# Engineering a nanobody against a CooT family nickel-binding protein

The target was an archaeal CooT family nickel-binding protein.

Target sequence: MCEFVVYLEEKGSKEREVVTREVIKAKKRDGKTVLMDASGNVTQVEHASIEVVDTLMQELVLRKER

Starting nanobody, numbered sequentially along the chain: QVQLVESGGGLVQAGGSLRLSCAASGSISDIHRSGWYRQAPGKQRELVATIASDGSLNYADSVKGRFTISRDNAKNTVYLQMNSLKPEDTAVYYCRHYIFQSRTLRDYWGQGTQVTVSS

A model of the two together, with the target as the first chain:
Amino acid sequence: MCEFVVYLEEKGSKEREVVTREVIKAKKRDGKTVLMDASGNVTQVEHASIEVVDTLMQELVLRKER
Amino acid sequence: QVQLVESGGGLVQAGGSLRLSCAASGSISDIHRSGWYRQAPGKQRELVATIASDGSLNYADSVKGRFTISRDNAKNTVYLQMNSLKPEDTAVYYCRHYIFQSRTLRDYWGQGTQVTVSS
């Protein structure tokens, strides 16, 4: 199963921090990025958009919209 | 539901020190990341320092070696120890917490505290 590590990156900074791991599904709903892991657990990140999807490294990078 | 209160600002002579505090209160499941930002008159708000959930630290080049960020997770409080202060450090300092509430990550900003460094 393809599982992604999800990072959150600040605007104007190159630092990033892990939000959650083992993500198999990501979608945008109601101003949130909704992430589901392999166990079906849901994590939401407000006011963030997907900036990078790297299938080679299995990384998903979110950036704050504000 | 979440309120951030900054304290510790004020007027200080160049070369002096101040310690800023920012306490978060309200409905908090977990504090994920915390940081300090500053805005001088006529300038854009800039990042000063961050502390990640794993304890990793990041500093702006202009403050490395002089400022130290730390966090007390039991008190939901982030600190900024500012040493060797310069007039260029004069600004309003804002704290920011990224906070989980029921598995939703949201960020909150403090109201700001003035730091004035006289020569």
């Amino acid at each position: 199963m393809c599982e992604f590590v999800v990072y959150l990156e600040e605007k104007g900074s190159k630092e990033r921090e892990v939000v959650t791991r083992e993500v198999i599904k990501a979608k945008k709903r109601d101003g949130k990025t909704v992430l589901m892991d392999a166990s079906g657990n849901v994590t939401q990140v407000e006011h963030a958009s997907i900036e990078v999807v790297d299938t080679l490294m299995q990384e998903l990078v979110l950036r704050k919209e504000r | 539901q979440v309120q951030l209160v900054e304290s510790g600002g004020g007027l200080v002579q160049a070369g002096g020190s101040l310690r800023l505090s920012c306490a978060a209160s309200g409905s908090i499941s977990d504090i994920h990341r915390s940081g300090w930002y500053r805005q001088a008159p006529g300038k854009q708000r800039e990042l000063v320092a961050t502390i990640a959930s794993d304890g990793s630290l990041n500093y702006a080049d202009s403050v490395k070696g002089r400022f130290t960020i730390s966090r007390d997770n039991a008190k939901n409080t982030v600190y900024l120890q500012m040493n060797s202060l310069k007039p260029e450090d004069t600004a309003v300092y804002y704290c920011r917490h990224y906070i989980f509430q029921s598995r939703t990550l949201r960020d909150y900003w403090g109201q700001g505290t003035q730091v004035t460094v006289s020569s």

All structures and binding changes described here were computed predictions, not measurements.

## Trial 1: S53I

Binder S53, in CDR2, hydrogen-bonded to target E17 through both its backbone and its side chain. Substituting isoleucine was predicted to weaken binding, and no reliable complex emerged. The serine hydroxyl probably helped hold E17 in this setting. The starting design remained the parent sequence.

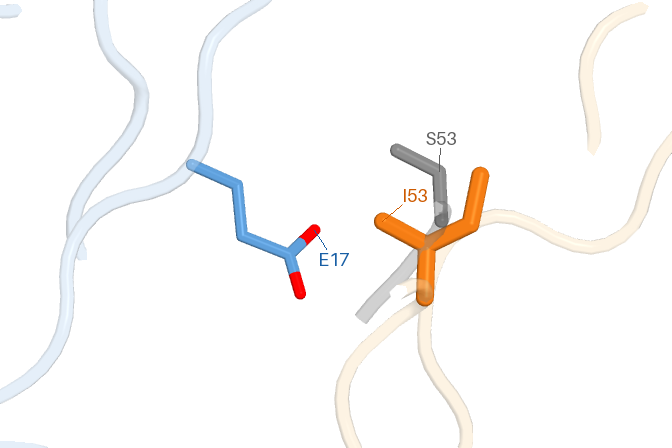
S53I beside target E17, with the old side chain in gray, the new one in orange and the target in blue. In every panel, a dashed line is a polar contact in that particular model; the text goes by what most predictions agree on, which may be fewer bonds.

## Trial 2: L57I

Binder L57, also in CDR2, had no consistent contact with the target. Exchanging it for its isomer was predicted to weaken binding and left the binding mode uncertain. The contacts did not explain this result, and leucine was kept.

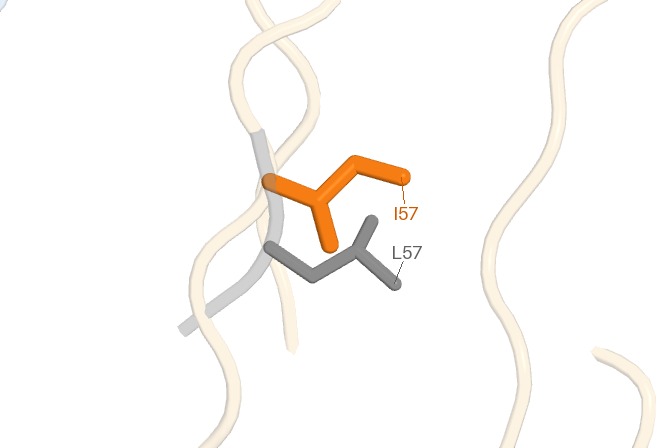
L57I, with no target residue near enough to be drawn.

## Trial 3: L105Y

In CDR3, L105 formed backbone-to-backbone hydrogen bonds with target Q44 and E46 while its side chain rested on V45. With tyrosine there, predicted binding weakened and the nanobody could not be placed reliably. The larger ring may have fitted poorly against this target strand. The parent sequence stood.

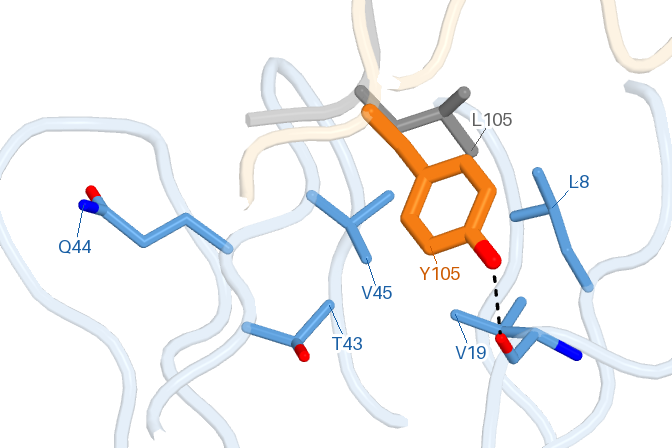
L105Y among target L8, V19, T43, Q44 and V45.

## Trial 4: A52E, R96Q and T104D

Binder A52 lay against target E17, R96 formed a salt bridge with target E10, and T104 touched target Q44 and E46. Together, the substitutions were predicted to weaken binding greatly and were discarded. No dependable pose was found. Adding two carboxylates and removing a positive charge near target glutamates probably caused repulsion, although no single substitution could be blamed.

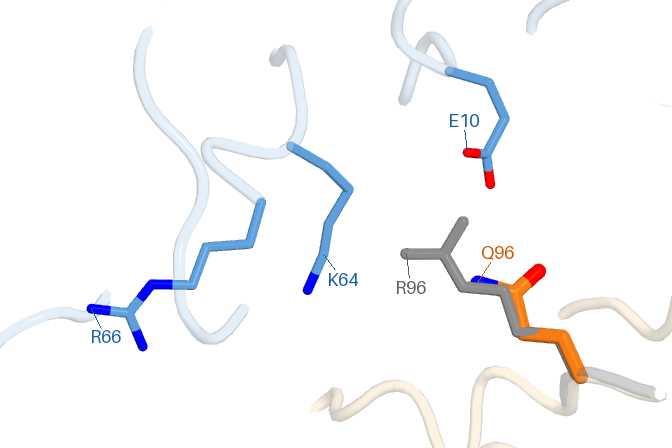
R96Q laid onto the parent's pose, with target E10, K64 and R66.

## Trial 5: N58R

In CDR2, N58 touched target E15 and hydrogen-bonded to it. Arginine was predicted to weaken binding, gave no well-defined complex and was not retained. Although its charge complemented glutamate, it may have been too long to reproduce the close contact made by asparagine.

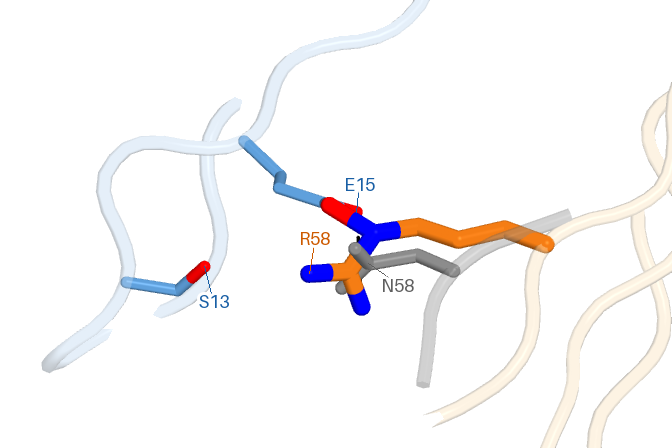
N58R beside target S13 and E15.

## Trial 6: H32Y, D54S and Y98W

In CDR1, H32 touched target E17 and hydrogen-bonded to the backbone of target V18. Binder D54 only grazed E17, while binder Y98 lay against target L8, E10 and K64 and hydrogen-bonded to E10. The combination was predicted to strengthen binding and became the parent sequence.

Y32 covered target L8, E17 and V19 and bonded to the E17 backbone, and S54 gained a hydrogen bond to E17. W98 kept the L8 and K64 contacts but not those with E10. Elsewhere, binder N58 gained a hydrogen bond to target S13, while binder R33 and S53 lost their hold on E17. Broader packing at position 32 and removal of a negative charge near E17 plausibly outweighed the losses, but the effects were not separated.

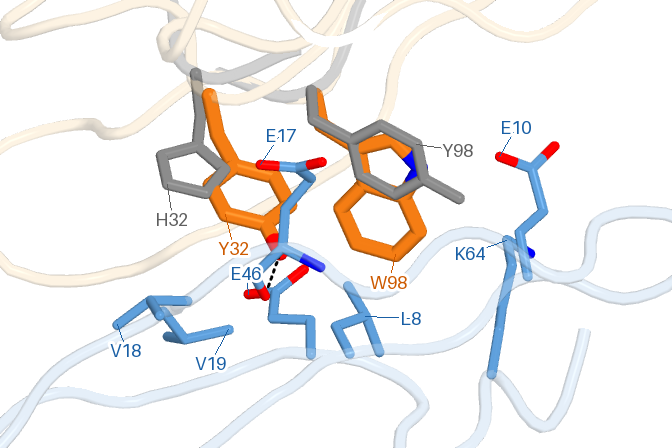
Y98W and H32Y with target L8, E10, E17, V18, V19, E46 and K64.

## Trial 7: R33E and A52I

Binder R33 formed a salt bridge with target E10 and a hydrogen bond to the target L8 backbone, and A52 sat against target E17. Predicted binding fell sharply with the two substitutions, which were dropped. No reliable complex was obtained. Glutamate probably repelled E10, and isoleucine may have crowded E17; either could have accounted for the loss.

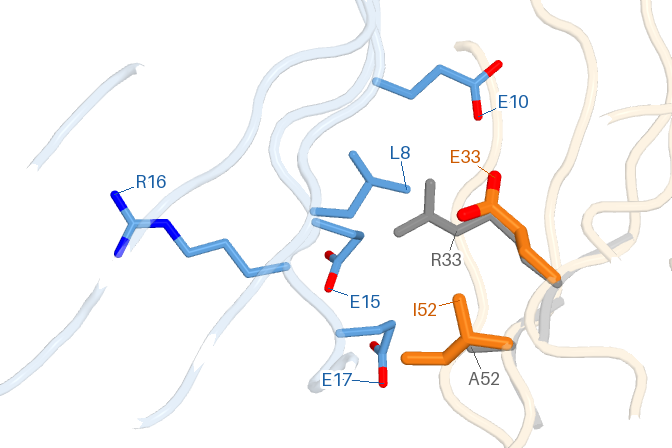
R33E and A52I laid onto the parent's pose, with target L8, E10, E15, R16 and E17.

## Trial 8: W98Q and R103A

Binder W98 rested on target L8 and K64, while R103 ran along the target strand, hydrogen-bonding to V42, T43 and Q44. This pair was predicted to weaken binding greatly, so the parent sequence was kept. The variant had no settled pose. Both substitutions shrank large side chains, which likely removed support from two parts of CDR3 at once.

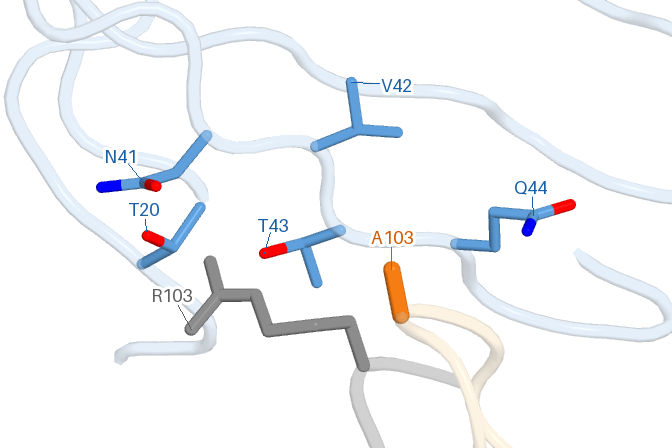
R103A laid onto the parent's pose, with target T20, N41, V42, T43 and Q44.

## Trial 9: S53I

In the current parent sequence, S53 no longer made a consistent target contact. Isoleucine was now predicted to strengthen binding greatly, and it was carried forward.

I53 packed against target E17, binder R33 gained a salt bridge with target E15, and framework L47 reached target E10, although binder N58 lost its packing against E15. The same substitution had been unfavorable in trial 1, when serine was bonded to E17. With binder S54 now supplying a hydrogen bond there, position 53 was probably free to provide nonpolar packing instead.

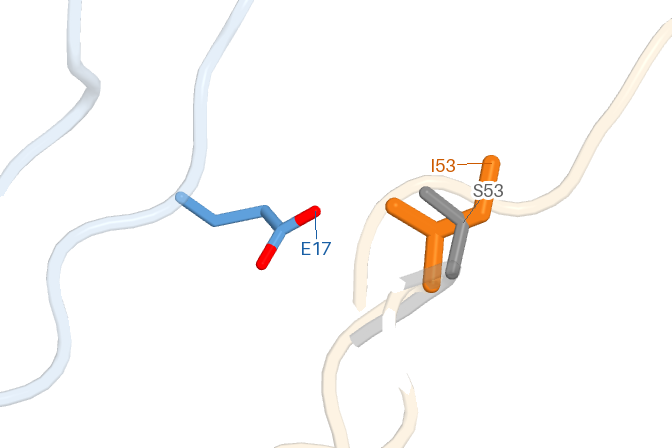
S53I next to target E17.

## Trial 10: I53L, S56P and L105M

Binder I53 touched target E17, S56 only brushed target E15, and L105 lay against target V19 and V45 while pairing with the backbone of Q44 and E46. The variant was predicted to bind much more weakly and was set aside. Its placement was uncertain. Proline may have distorted CDR2, or the two conservative substitutions may have spoiled shape-dependent packing.

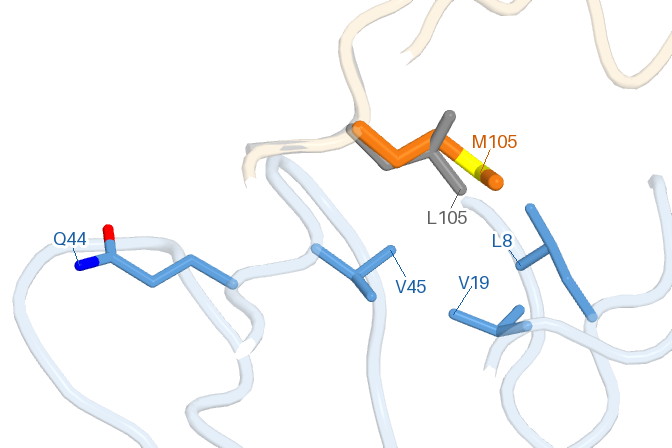
L105M among target L8, V19, Q44 and V45.

## Trial 11: Y32R and T104I

Binder Y32 covered target L8, E17, V18 and V19 and hydrogen-bonded to the L8 and E17 backbones. Binder T104 touched target Q44 and E46. A large loss of binding was predicted, without a credible pose, and neither substitution was kept. Arginine may have replaced the ring poorly on a largely nonpolar patch, while isoleucine removed a hydroxyl beside polar residues.

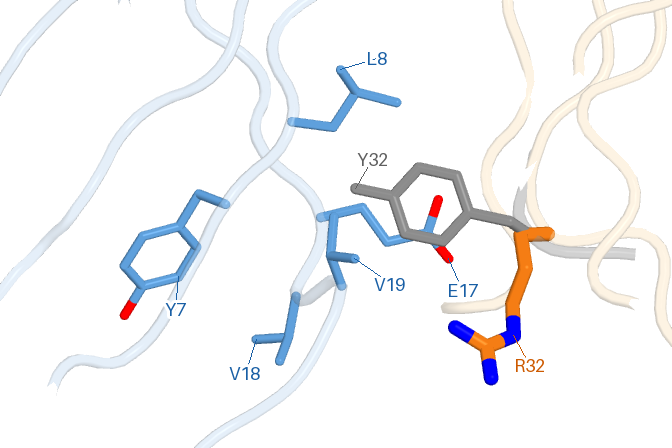
Y32R with target Y7, L8, E17, V18 and V19.

## Trial 12: Y32D and L105P

Binder Y32 occupied that same patch, and L105 made its backbone bonds to target Q44 and E46. These substitutions were predicted to weaken binding severely, leaving the parent sequence unchanged. No trustworthy complex emerged. Proline lacks a backbone amide hydrogen and probably disrupted the strand pairing, while aspartate would have traded aromatic packing for a negative charge near target E17.

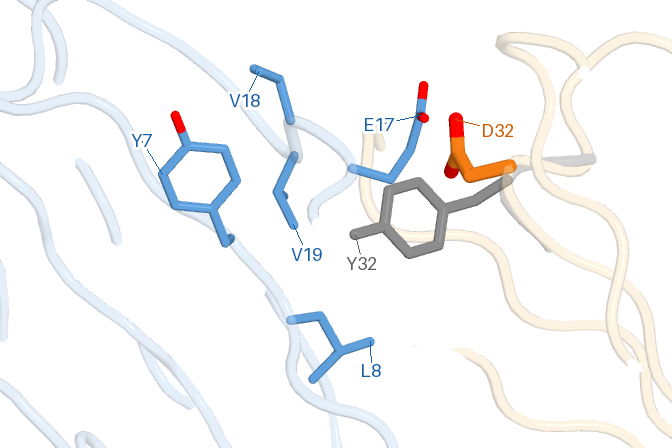
Y32D laid onto the parent's pose, with target Y7, L8, E17, V18 and V19.

## Trial 13: Y32F

This substitution removed only the hydroxyl of Y32, the residue bonded to the backbones of target L8 and E17. Predicted binding was essentially unchanged, and tyrosine stayed. F32 lost both hydrogen bonds but still covered target L8, E17, V18 and V19; framework Y37 also lost its packing against target E10. The ring therefore appeared to matter more than the hydroxyl.

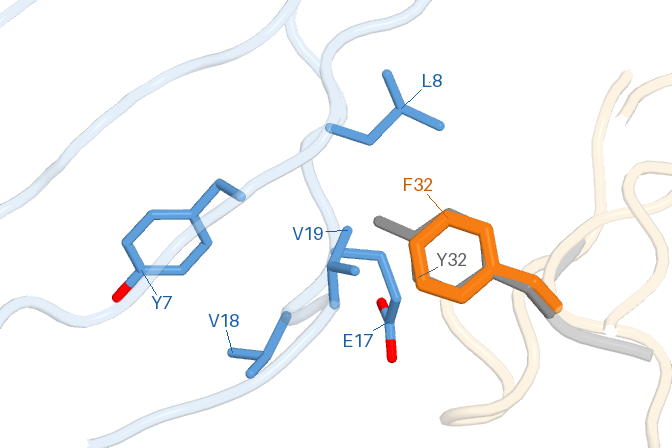
Y32F with target Y7, L8, E17, V18 and V19.

## Trial 14: D30S and W98Y

Binder D30, in CDR1, had no persistent target contact, and W98 rested on target L8 and K64. The pair was predicted to strengthen binding and gave the new parent sequence.

The restored Y98 kept both contacts and again touched and hydrogen-bonded to target E10. Binder T104 gained a hydrogen bond to target Q44 but lost its packing against E46, and an unfavorable approach between binder R96 and target K64 disappeared. Tyrosine's bond to E10 offered the most direct explanation. S30 made no regular contact, but removing a negative charge from a binder facing an acidic surface could also have helped.

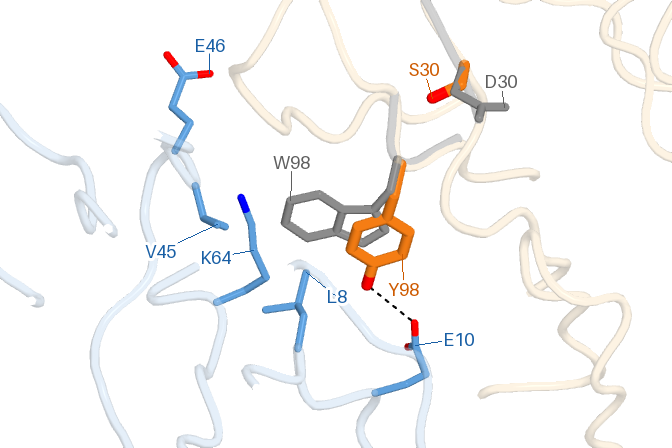
W98Y and D30S with target L8, E10, V45, E46 and K64.

## Trial 15: R33N, I53N and R103Y

Binder R33 formed salt bridges with target E10 and E15, I53 lay against target E17, and R103 hydrogen-bonded to target V42, T43 and Q44. Replacing all three was predicted to weaken binding greatly, and the variant was discarded. It could not be positioned with confidence, plausibly because it had lost two positive charges and a nonpolar contact together.

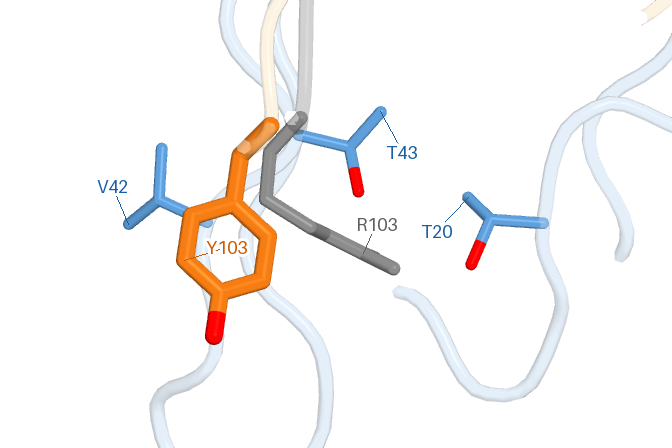
R103Y beside target T20, V42 and T43.

## Trial 16: Y32F and R33K

Binder Y32 covered the patch around target L8 and V19, while R33 bridged target E10 and E15 and bonded to the L8 backbone. The double substitution was predicted to weaken binding and was not adopted. F32 preserved the ring's packing, but K33 retained only the E10 salt bridge. Because Y32F alone had been neutral in an earlier parent sequence, R33K was the likelier cause: lysine's single amino group probably could not span the partners reached by arginine's broad guanidinium group.

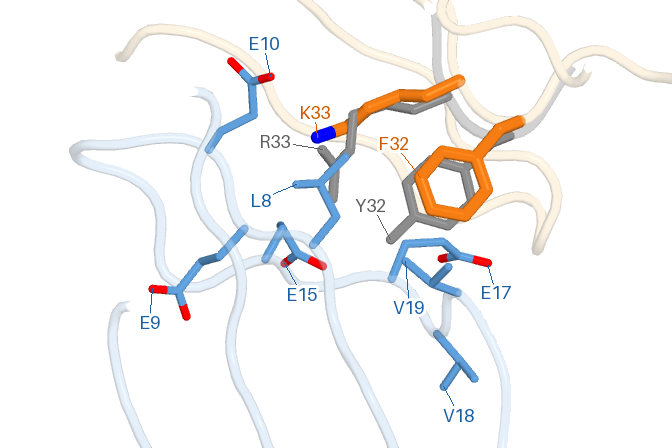
Y32F and R33K with target L8, E9, E10, E15, E17, V18 and V19.

## Trial 17: Y32E

Binder Y32, lying over target L8, E17, V18 and V19, was changed to glutamate alone. Binding was predicted to weaken greatly, with no reliable pose, so tyrosine was retained. Losing the ring and placing a carboxylate near target E17 were the likely causes, consistent with phenylalanine being tolerated.

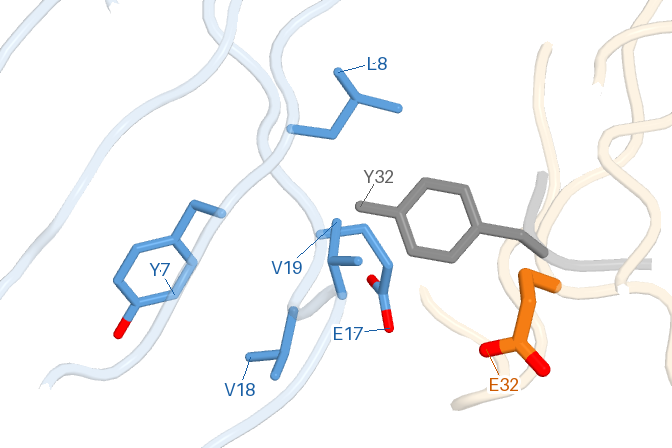
Y32E with target Y7, L8, E17, V18 and V19.

## What the predictions favored

The best design came from trial 14. It carried D30S, H32Y, S53I and D54S and was predicted to bind much more strongly than the starting nanobody.

Final sequence: QVQLVESGGGLVQAGGSLRLSCAASGSISSIYRSGWYRQAPGKQRELVATIAISGSLNYADSVKGRFTISRDNAKNTVYLQMNSLKPEDTAVYYCRHYIFQSRTLRDYWGQGTQVTVSS

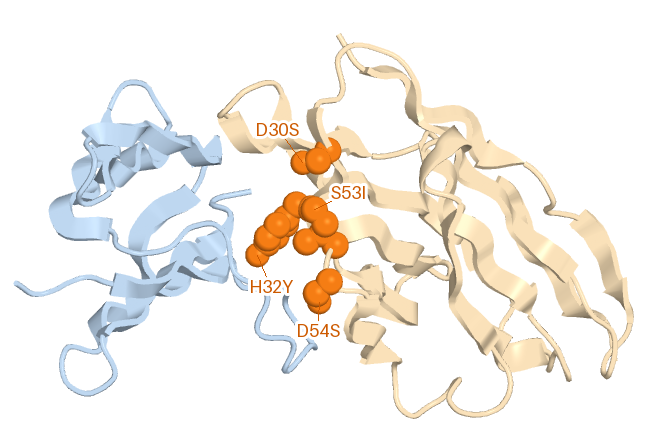
The final complex, with the target in pale blue, the binder in pale orange and side chains differing from the start as orange spheres.

The predictions favored positive charges and hydrogen-bond donors around target E10 and E15. Arginine at binder position 33 reached both, while R96, Y98 and framework Y37 converged on E10. Position 32 called for an aromatic ring, tyrosine or phenylalanine, over target L8, V18 and V19. Target E17 was best served by a small A52, a hydrogen-bonding S54 and a nonpolar I53, though isoleucine helped only after the trial 6 substitutions.

In CDR3, the favored design paired the backbones of R103 and L105 with the target strand at Q44 and E46, with leucine against target V45. Binder R106 and D107 added salt bridges to target E46 and K64, respectively.

The predictions argued against acidic side chains facing the target's glutamates, tyrosine at binder position 105, arginine at 58 and isoleucine at 57. Prolines in the contacting loops and loss of the interface arginines also appeared unfavorable, although these were tested only alongside other substitutions.